Scientist: The target is a DUF3515 family protein from an unclassified Microbacterium.

Target sequence: MLMLAAAMVTGCTTTIALDPAPAANDPRCANVSVRLPDTIEGLKRQWTDAQATASWGNKAAILRCGVEAPSQTTLQCLTIKGVDWTVDATNSPQLRLTTSGRTPAAEAIVDTRILSADKVAAALASTLQQLQATTAGCATPTPTPSPADGQKSQ

Starting binder: QKDLDDYTEEELEELLKAIDKLEEQAPKLPSSYGEYGERYRAEYKEIKKEVKKKRKEKRERRKKEKQQ

Co-folded model of the target and the binder:
């Protein structure tokens, strides 16, 4: 039978393959997962195959809850709507934003060819406030980085 | 803050559907976090309980307003 075995896959959701973070099982990540926005900048949230993760716009933005907090303090730190983030531009044009001062930490990976990292962080802010602030995060507001990509303040 | 009080009745309904979908994902949890794995799954049940309670409160308020 030829089947058209694929006939039922039309309208099938695209399941995004991701990896769970080391602490994805933290109950606080369940709260994050429940409250993530359905869209970011018009891009729809997609089902993933990894606990406590999310994708918008076919990985244009990715969230992973339960990552380790950044150990390196020389990264740029930004505060967007009350959530502090370190910014890692090592894999440009993707930026990796990791919450600072919250337990557990979450990361947002943003394809900057498609989305502005500031707008993704803003869209996630109310949700990520579910992650309890346990330290100061960006201890002092850090000046905006220079226009040159990858430059650090210090 | 992400207060359930800020959700409309329709948003609470959609939230309950989303939680059911997330609960389906839970049986695929990594085994590396045993104690957390059980607590993670139980957390969805607790969250649904709070969402249903808020939905009930909003329905009661709406019914009371309609009686006027």
């Amino acid at each position: 039978m030829l089947m058209l075995a694929a006939a039922m896959v039309t309208g099938c959701t695209t399941t995004i393959a991701l990896d769970p973070a080391p602490a994805a099982n933290d109950p606080r990540c369940a709260n994050v997962s429940v409250r993530l926005p359905d869209t970011i900048e018009g891009l729809k949230r997609q089902w993933t195959d990894a606990q406590a993760t999310a994708s918008w716009g076919n990985k244009a933005a990715i969230l992973r809850c339960g990552v380790e907090a950044p150990s390196q303090t020389t990264l740029q730190c930004l505060t967007i709507k009350g959530v502090d983030w370190t910014v890692d531009a090592t894999n440009s044009p993707q930026l990796r934003l990791t919450t600072s001062g919250r337990t557990p930490a979450a990361e947002a990976i943003v394809d900057t060819r498609i989305l502005s990292a500031d707008k993704v962080a803003a869209a996630l802010a109310s949700t990520l406030q579910q992650l309890q602030a346990t330290t100061a995060g960006c201890a002092t507001p850090t000046p905006t980085p220079s226009p040159a990509d990858g430059q650090k303040s210090q | 803050q992400k207060d359930l009080d800020d959700y409309t009745e329709e948003e609470l309904e959609e939230l309950l559907k989303a939680i059911d979908k997330l609960e389906e994902q839970a049986p695929k949890l990594p085994s590396s976090y045993g104690e957390y794995g059980e607590r993670y799954r139980a957390e969805y049940k607790e969250i649904k309980k709070e969402v249903k309670k808020k939905r009930k409160e909003k329905r009661e308020r709406r019914k009371k307003e309609k009686q006027q």

Colleague: All structures here are modeled, so every effect on binding is a prediction rather than a measurement.

Scientist: The first candidate mutates the binder at K21I+Y33F. How does it do?

Colleague: It underperforms the starting design in silico by a wide margin. Binder K21 lies against target W47, and the loop residue Y33 grazes target P22 and N25. With a charge and a hydroxyl removed, the binder has no reliable placement, and the effects of the two mutations can't be separated.

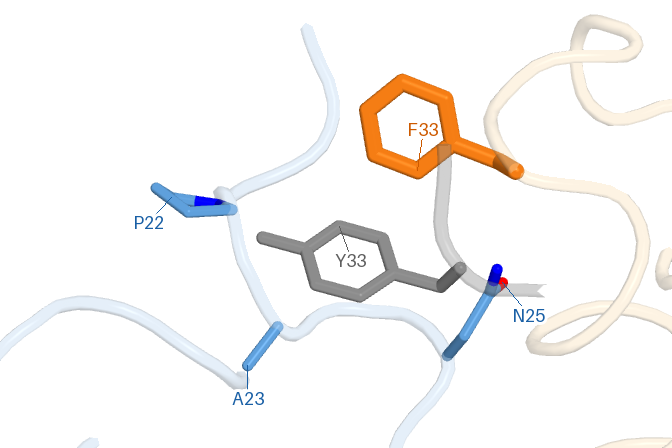
Y33F near target P22 and N25, overlaid on the earlier pose, with the old side chain gray, the new one orange and target residues blue. Here and below, any dashes link polar atoms that lie close in one sampled model; the discussion ignores those that don't recur across predictions.

Scientist: What about E14F+L29Y?

Colleague: That underperforms badly in silico. Binder E14, in the first helix, has no lasting contact, while L29 rests on target Q51 from the loop between the helices. Both become aromatic, and the resulting complex is too uncertain to show which matters.

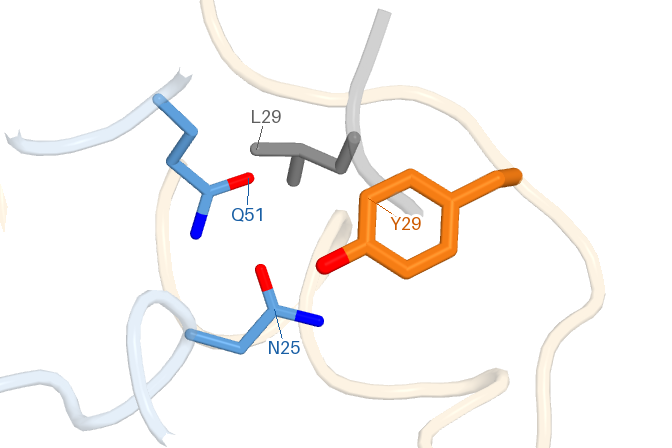
L29Y beside target N25 and Q51, overlaid on the earlier pose.

Scientist: And E14F+K21I+Y33F?

Colleague: In silico, it falls far below the starting design, again without a dependable pose. Adding F14 doesn't rescue the earlier pair. Lysine's long, flexible chain may suit the ring of target W47 better than branched isoleucine does, but that is an inference.

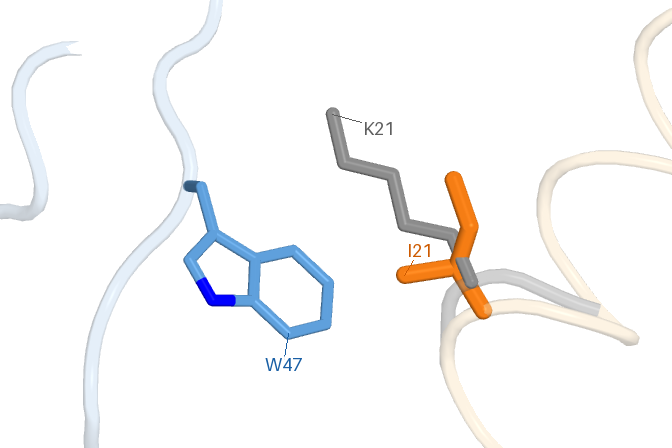
K21I next to target W47, overlaid on the earlier pose.

Scientist: What happens with L4F+E35K?

Colleague: It outperforms the start in silico and becomes the running best. In the binder's N-terminal loop, L4 only brushes target R35, whereas F4 packs against it, and aromatic rings generally pair well with arginine. Position 35, in the binder's second helix, makes no regular contact before or after, and binder Q25 loses its packing on target W47. F4 is the plausible contributor, though the charge reversal could also count.

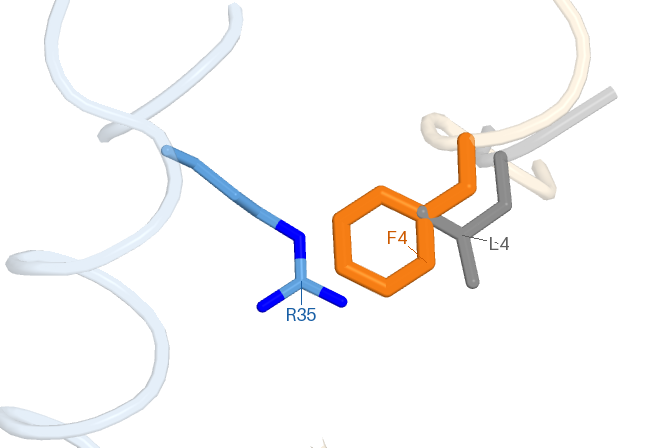
L4F alongside target R35.

Scientist: Next is L15V+I47Q+E50A.

Colleague: This one underperforms the running best heavily in silico. Binder L15 and I47 meet target V34 from different helices, with I47 also covering target A30 and N31. Binder E50 just reaches target R35. Shrinking one nonpolar side chain and making the other polar may undo the hydrophobic cover around V34, though no trustworthy pose emerges to confirm it.

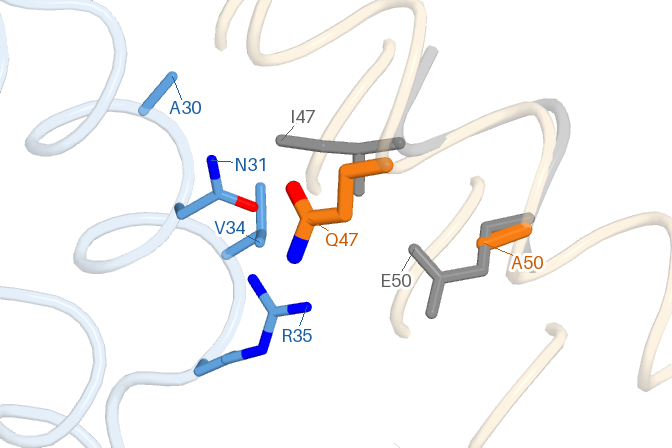
I47Q and E50A near target A30, N31, V34 and R35, overlaid on the earlier pose.

Scientist: How does Y40F fare alone?

Colleague: It underperforms in silico. The ring, on the binder's second helix, still lies against target N25, A30 and Q51 and adds target C29. But the binder shifts, and its F4 comes off target R35. Since only a hydroxyl is removed, that group may help set the binder's position.

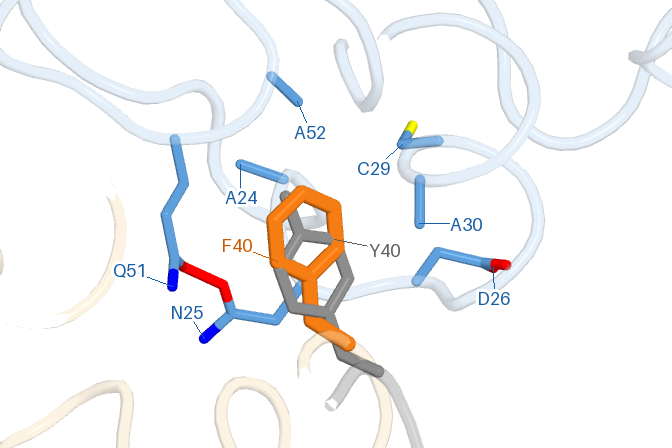
Y40F among target N25, C29, A30 and Q51.

Scientist: And E14F by itself?

Colleague: In silico it underperforms by a lot, with no credible docking arrangement. Binder E14 has no stable target contact to lose, so the contacts don't explain the drop.

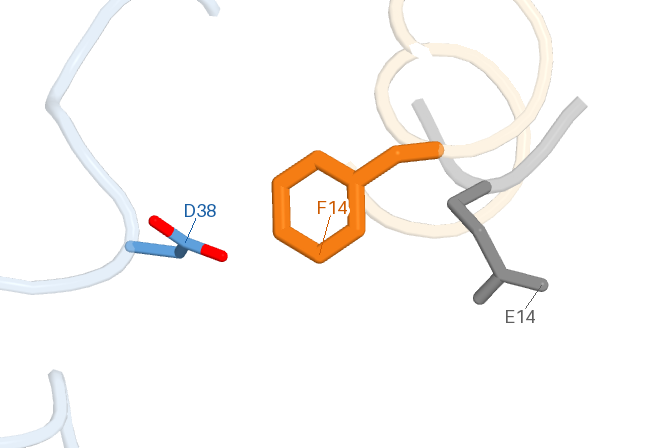
E14F with target D38.

Scientist: What does L22M+Y40E+E43F do?

Colleague: It underperforms severely in silico. Binder L22 sits against target S33, V34 and W47, and Y40 covers target N25, A30 and Q51. Binder E43 packs on target P27 and A30 and hydrogen-bonds to N31. Glutamate can't supply the ring, and phenylalanine can't make that bond. Either could contribute, as could the methionine, but the new pose is unresolved.

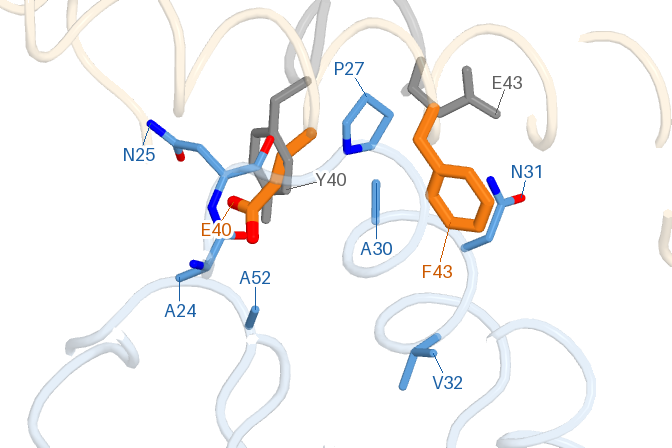
Y40E and E43F near target N25, P27, A30 and N31, overlaid on the earlier pose.

Scientist: Then K21I+Y40F?

Colleague: The pair greatly underperforms in silico, and the binder finds no definite position. Y40F alone costs less and keeps a pose, so changing the lysine that lies on target W47 seems to add to the damage.

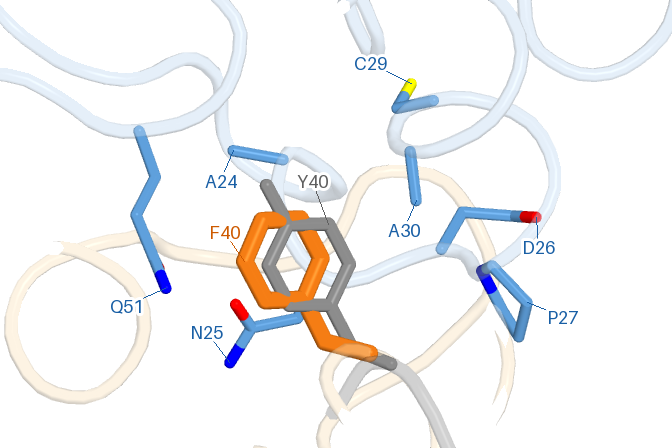
Y40F near target N25, A30 and Q51, overlaid on the earlier pose.

Scientist: How about Y7D+Y36L+R39W?

Colleague: It ends up well behind the running best in silico. Binder Y7 skims target V34 and R35. In the second helix, Y36 lies along target N25, D26 and P27, and R39 also meets that proline. Losing the tyrosine rings or adding a bulky tryptophan could disturb the fit, but the model is too uncertain to say.

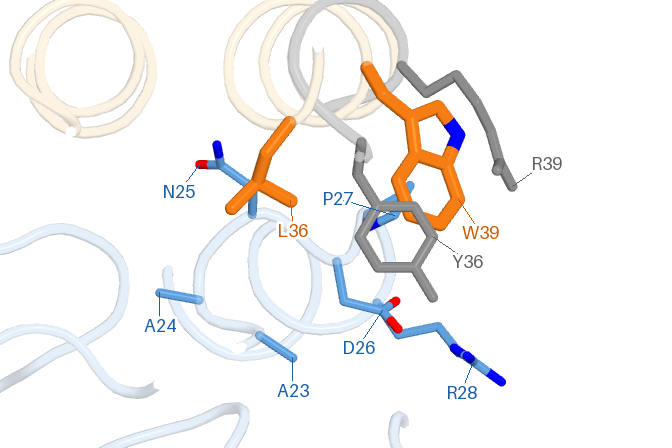
Y36L and R39W by target N25, D26 and P27, overlaid on the earlier pose.

Scientist: What comes of G37Q+R39Y+Y44L?

Colleague: It outperforms in silico, making it the new running best. All three sit in the binder's second helix. Q37 grazes target N25 as the glycine does, Y39 takes over packing on target P27, and L44 keeps target A30 while giving up V34. Binder Y36 lets go of target D26 and P27.

The gains appear in the binder's connecting loop. Its own P27 packs on target A50, and its K28 forms a salt bridge with target D19 and a hydrogen bond to the backbone of target L18. The helix changes may let that loop settle closer, though no single mutation can be credited.

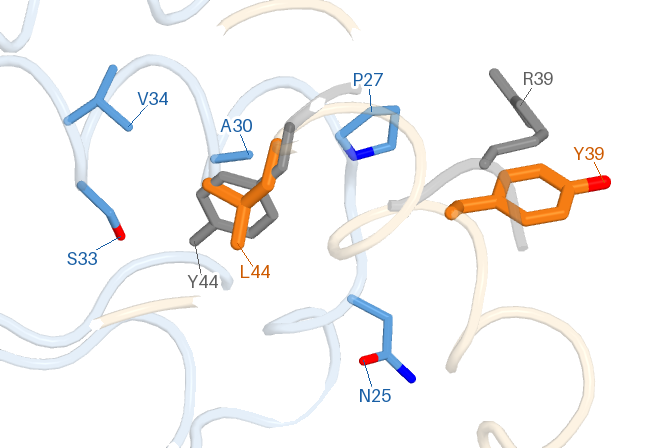
Y44L and R39Y with target P27, A30 and V34.

Scientist: Next comes A18L+L29A+Q37V.

Colleague: It runs about level with the running best in silico and isn't carried forward. In the binder's first helix, A18 scarcely reaches target W47, while L18 packs on both W47 and V34. Binder A29 keeps only a light touch on target Q51 and P20, and V37 skims target N25 and Q51. Gains and losses may cancel, or each may matter little.

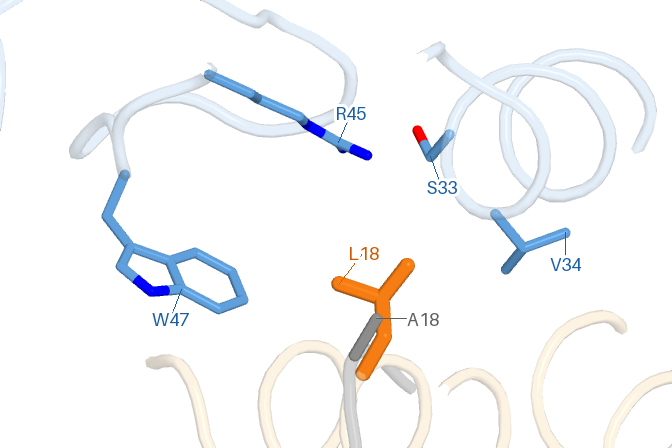
A18L beside target V34 and W47.

Scientist: What about Y40Q?

Colleague: That mutation alone underperforms sharply in silico, leaving no reliable pose. In the running best, binder Y40 packs against target N25, C29, A30, Q51 and A52, hydrogen-bonds to S33, and makes a backbone hydrogen bond with N25. Glutamine offers polar groups but no broad, flat face. With the milder Y40F result, this suggests the ring matters most and the hydroxyl adds to it.

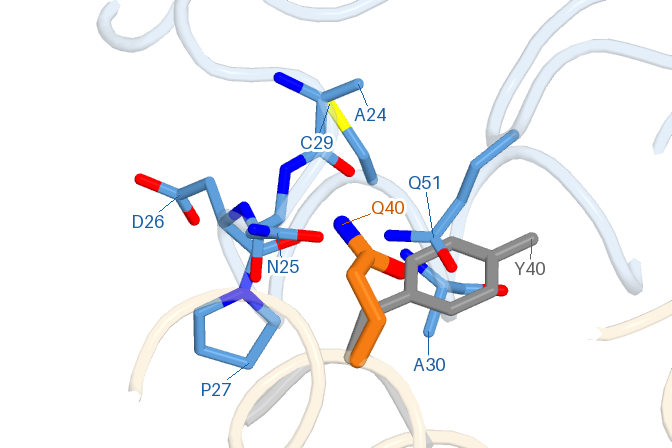
Y40Q near target N25, C29, A30 and Q51, overlaid on the earlier pose.

Scientist: And L29Q?

Colleague: There is essentially no change in silico, so L29 stays. Leucine's packing on target Q51 gives way to glancing contact with Q51 and P20, which suggests this packing contributes little.

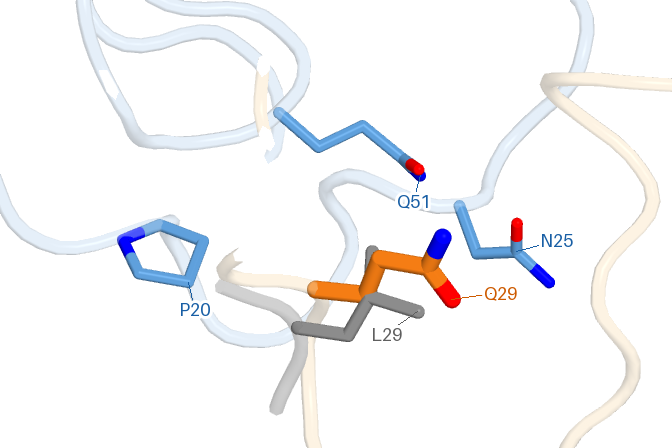
L29Q near target P20 and Q51.

Scientist: How does Y36N+Y40M+E43L compare?

Colleague: It underperforms steeply in silico and has no convincing pose. The mutations remove binder Y36's ring from target N25, the heavily used Y40 ring, and the E43 carboxylate that bonds to target N31. The result fits a need for tyrosine at binder position 40 without isolating it.

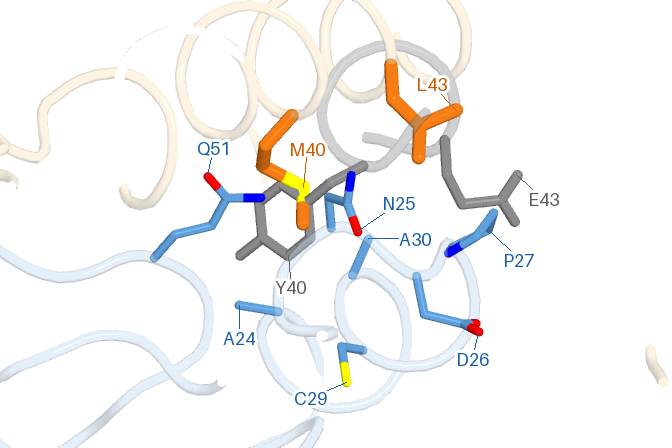
Y40M and E43L with target N25, P27, A30 and Q51.

Scientist: What does E14F do on the current running best?

Colleague: Here it outperforms in silico and is carried forward. Binder F14 packs on target D38, where the like-charged glutamate makes no lasting contact. Binder Q37 gains a hydrogen bond to target Q51, while Y40 loses its backbone bond with target N25 and I47 leaves target A30. The same mutation does far worse before G37Q+R39Y+Y44L, so the ring may help only once the binder is seated differently.

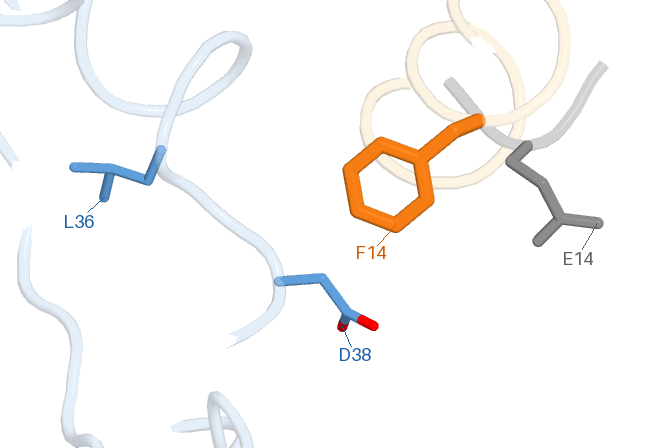
E14F beside target L36 and D38.

Scientist: And Y7M+F14V+L29Q?

Colleague: That candidate underperforms in silico. None of the new side chains holds on to the target, so binder positions 7, 14 and 29 lose R35, D38 and Q51 respectively. The pose moves, restoring the Y40 and I47 contacts just lost, but binder P27 leaves target A50 and K28 loses its bonds to target L18 and D19. L29Q is neutral earlier, which points tentatively to the lost rings.

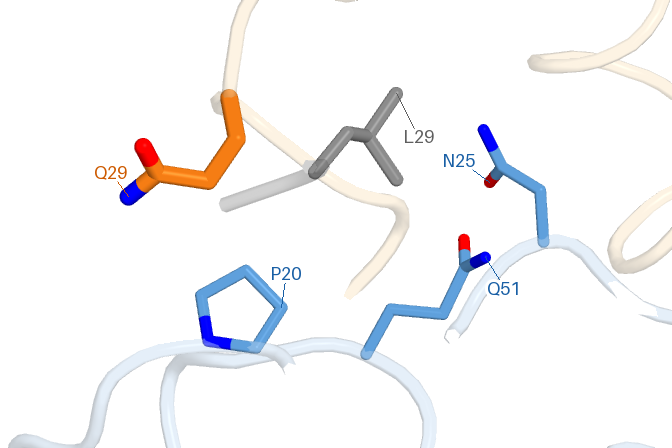
L29Q with target P20, N25 and Q51.

Scientist: What about I19V+Y39E+E43V?

Colleague: It underperforms by a large margin in silico. Binder V19 still meets target V34, and E39 packs on target P27, which Y39 now only brushes. V43 keeps target P27 and A30 but can't hydrogen-bond to N31. The binder's loop also rearranges: Q25 gains hydrogen bonds to target T48 and A50, and L29 reaches target P20. Meanwhile binder P27 leaves target A50, and K28 loses its D19 salt bridge and its backbone bond with target D49. The lost polar links may outweigh the new ones.

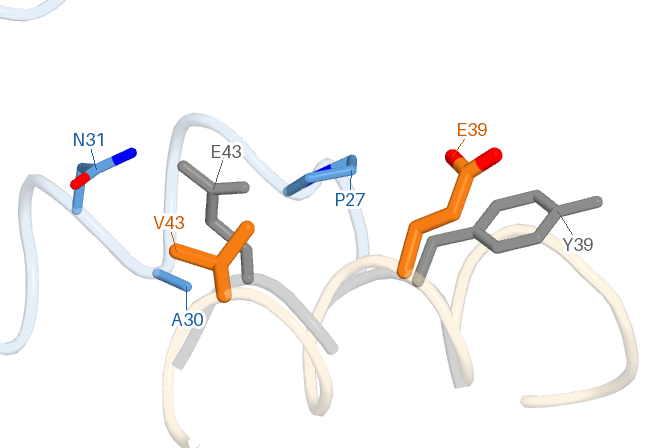
E43V and Y39E near target P27, A30 and N31.

Scientist: Which design is best overall?

Colleague: The one carrying L4F+E14F+E35K+G37Q+R39Y+Y44L. It far outperforms the start in silico, with a confidently predicted interface.

Final binder: QKDFDDYTEEELEFLLKAIDKLEEQAPKLPSSYGKYQEYYRAELKEIKKEVKKKRKEKRERRKKEKQQ

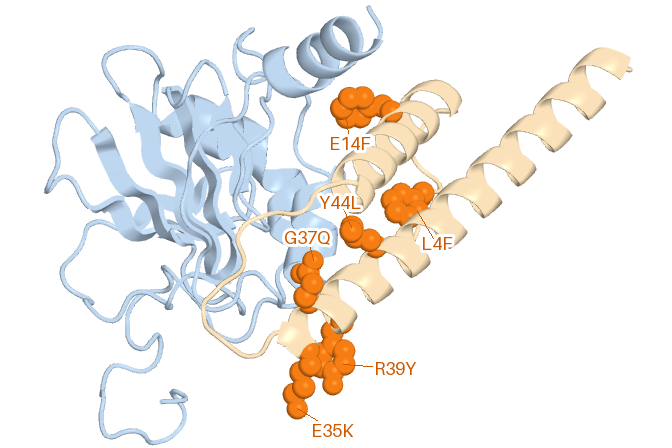
The final complex, with the target pale blue, the binder pale orange and the side chains that differ from the start as orange spheres.

Scientist: So what does this target want from a binder?

Colleague: The predictions favor tyrosine at binder position 40, packed among target N25, C29, A30 and Q51 and hydrogen-bonded to S33. They favor nonpolar binder residues at 15, 19, 22 and 47 around target V34, with K21 on target W47 and E43 bonding to target N31, although those positions are only changed in combinations. In the favored pose, binder K28 pairs with target D19 and D49, and F4 lies on target R35. F14 against target D38 helps only with the remodeled second helix, while binder position 29 can tolerate glutamine.

The things to avoid are replacing Y40, thinning the hydrophobic cover on target V34, giving up the bonds made by E43 and K28, and assuming that a mutation behaves the same way in every background.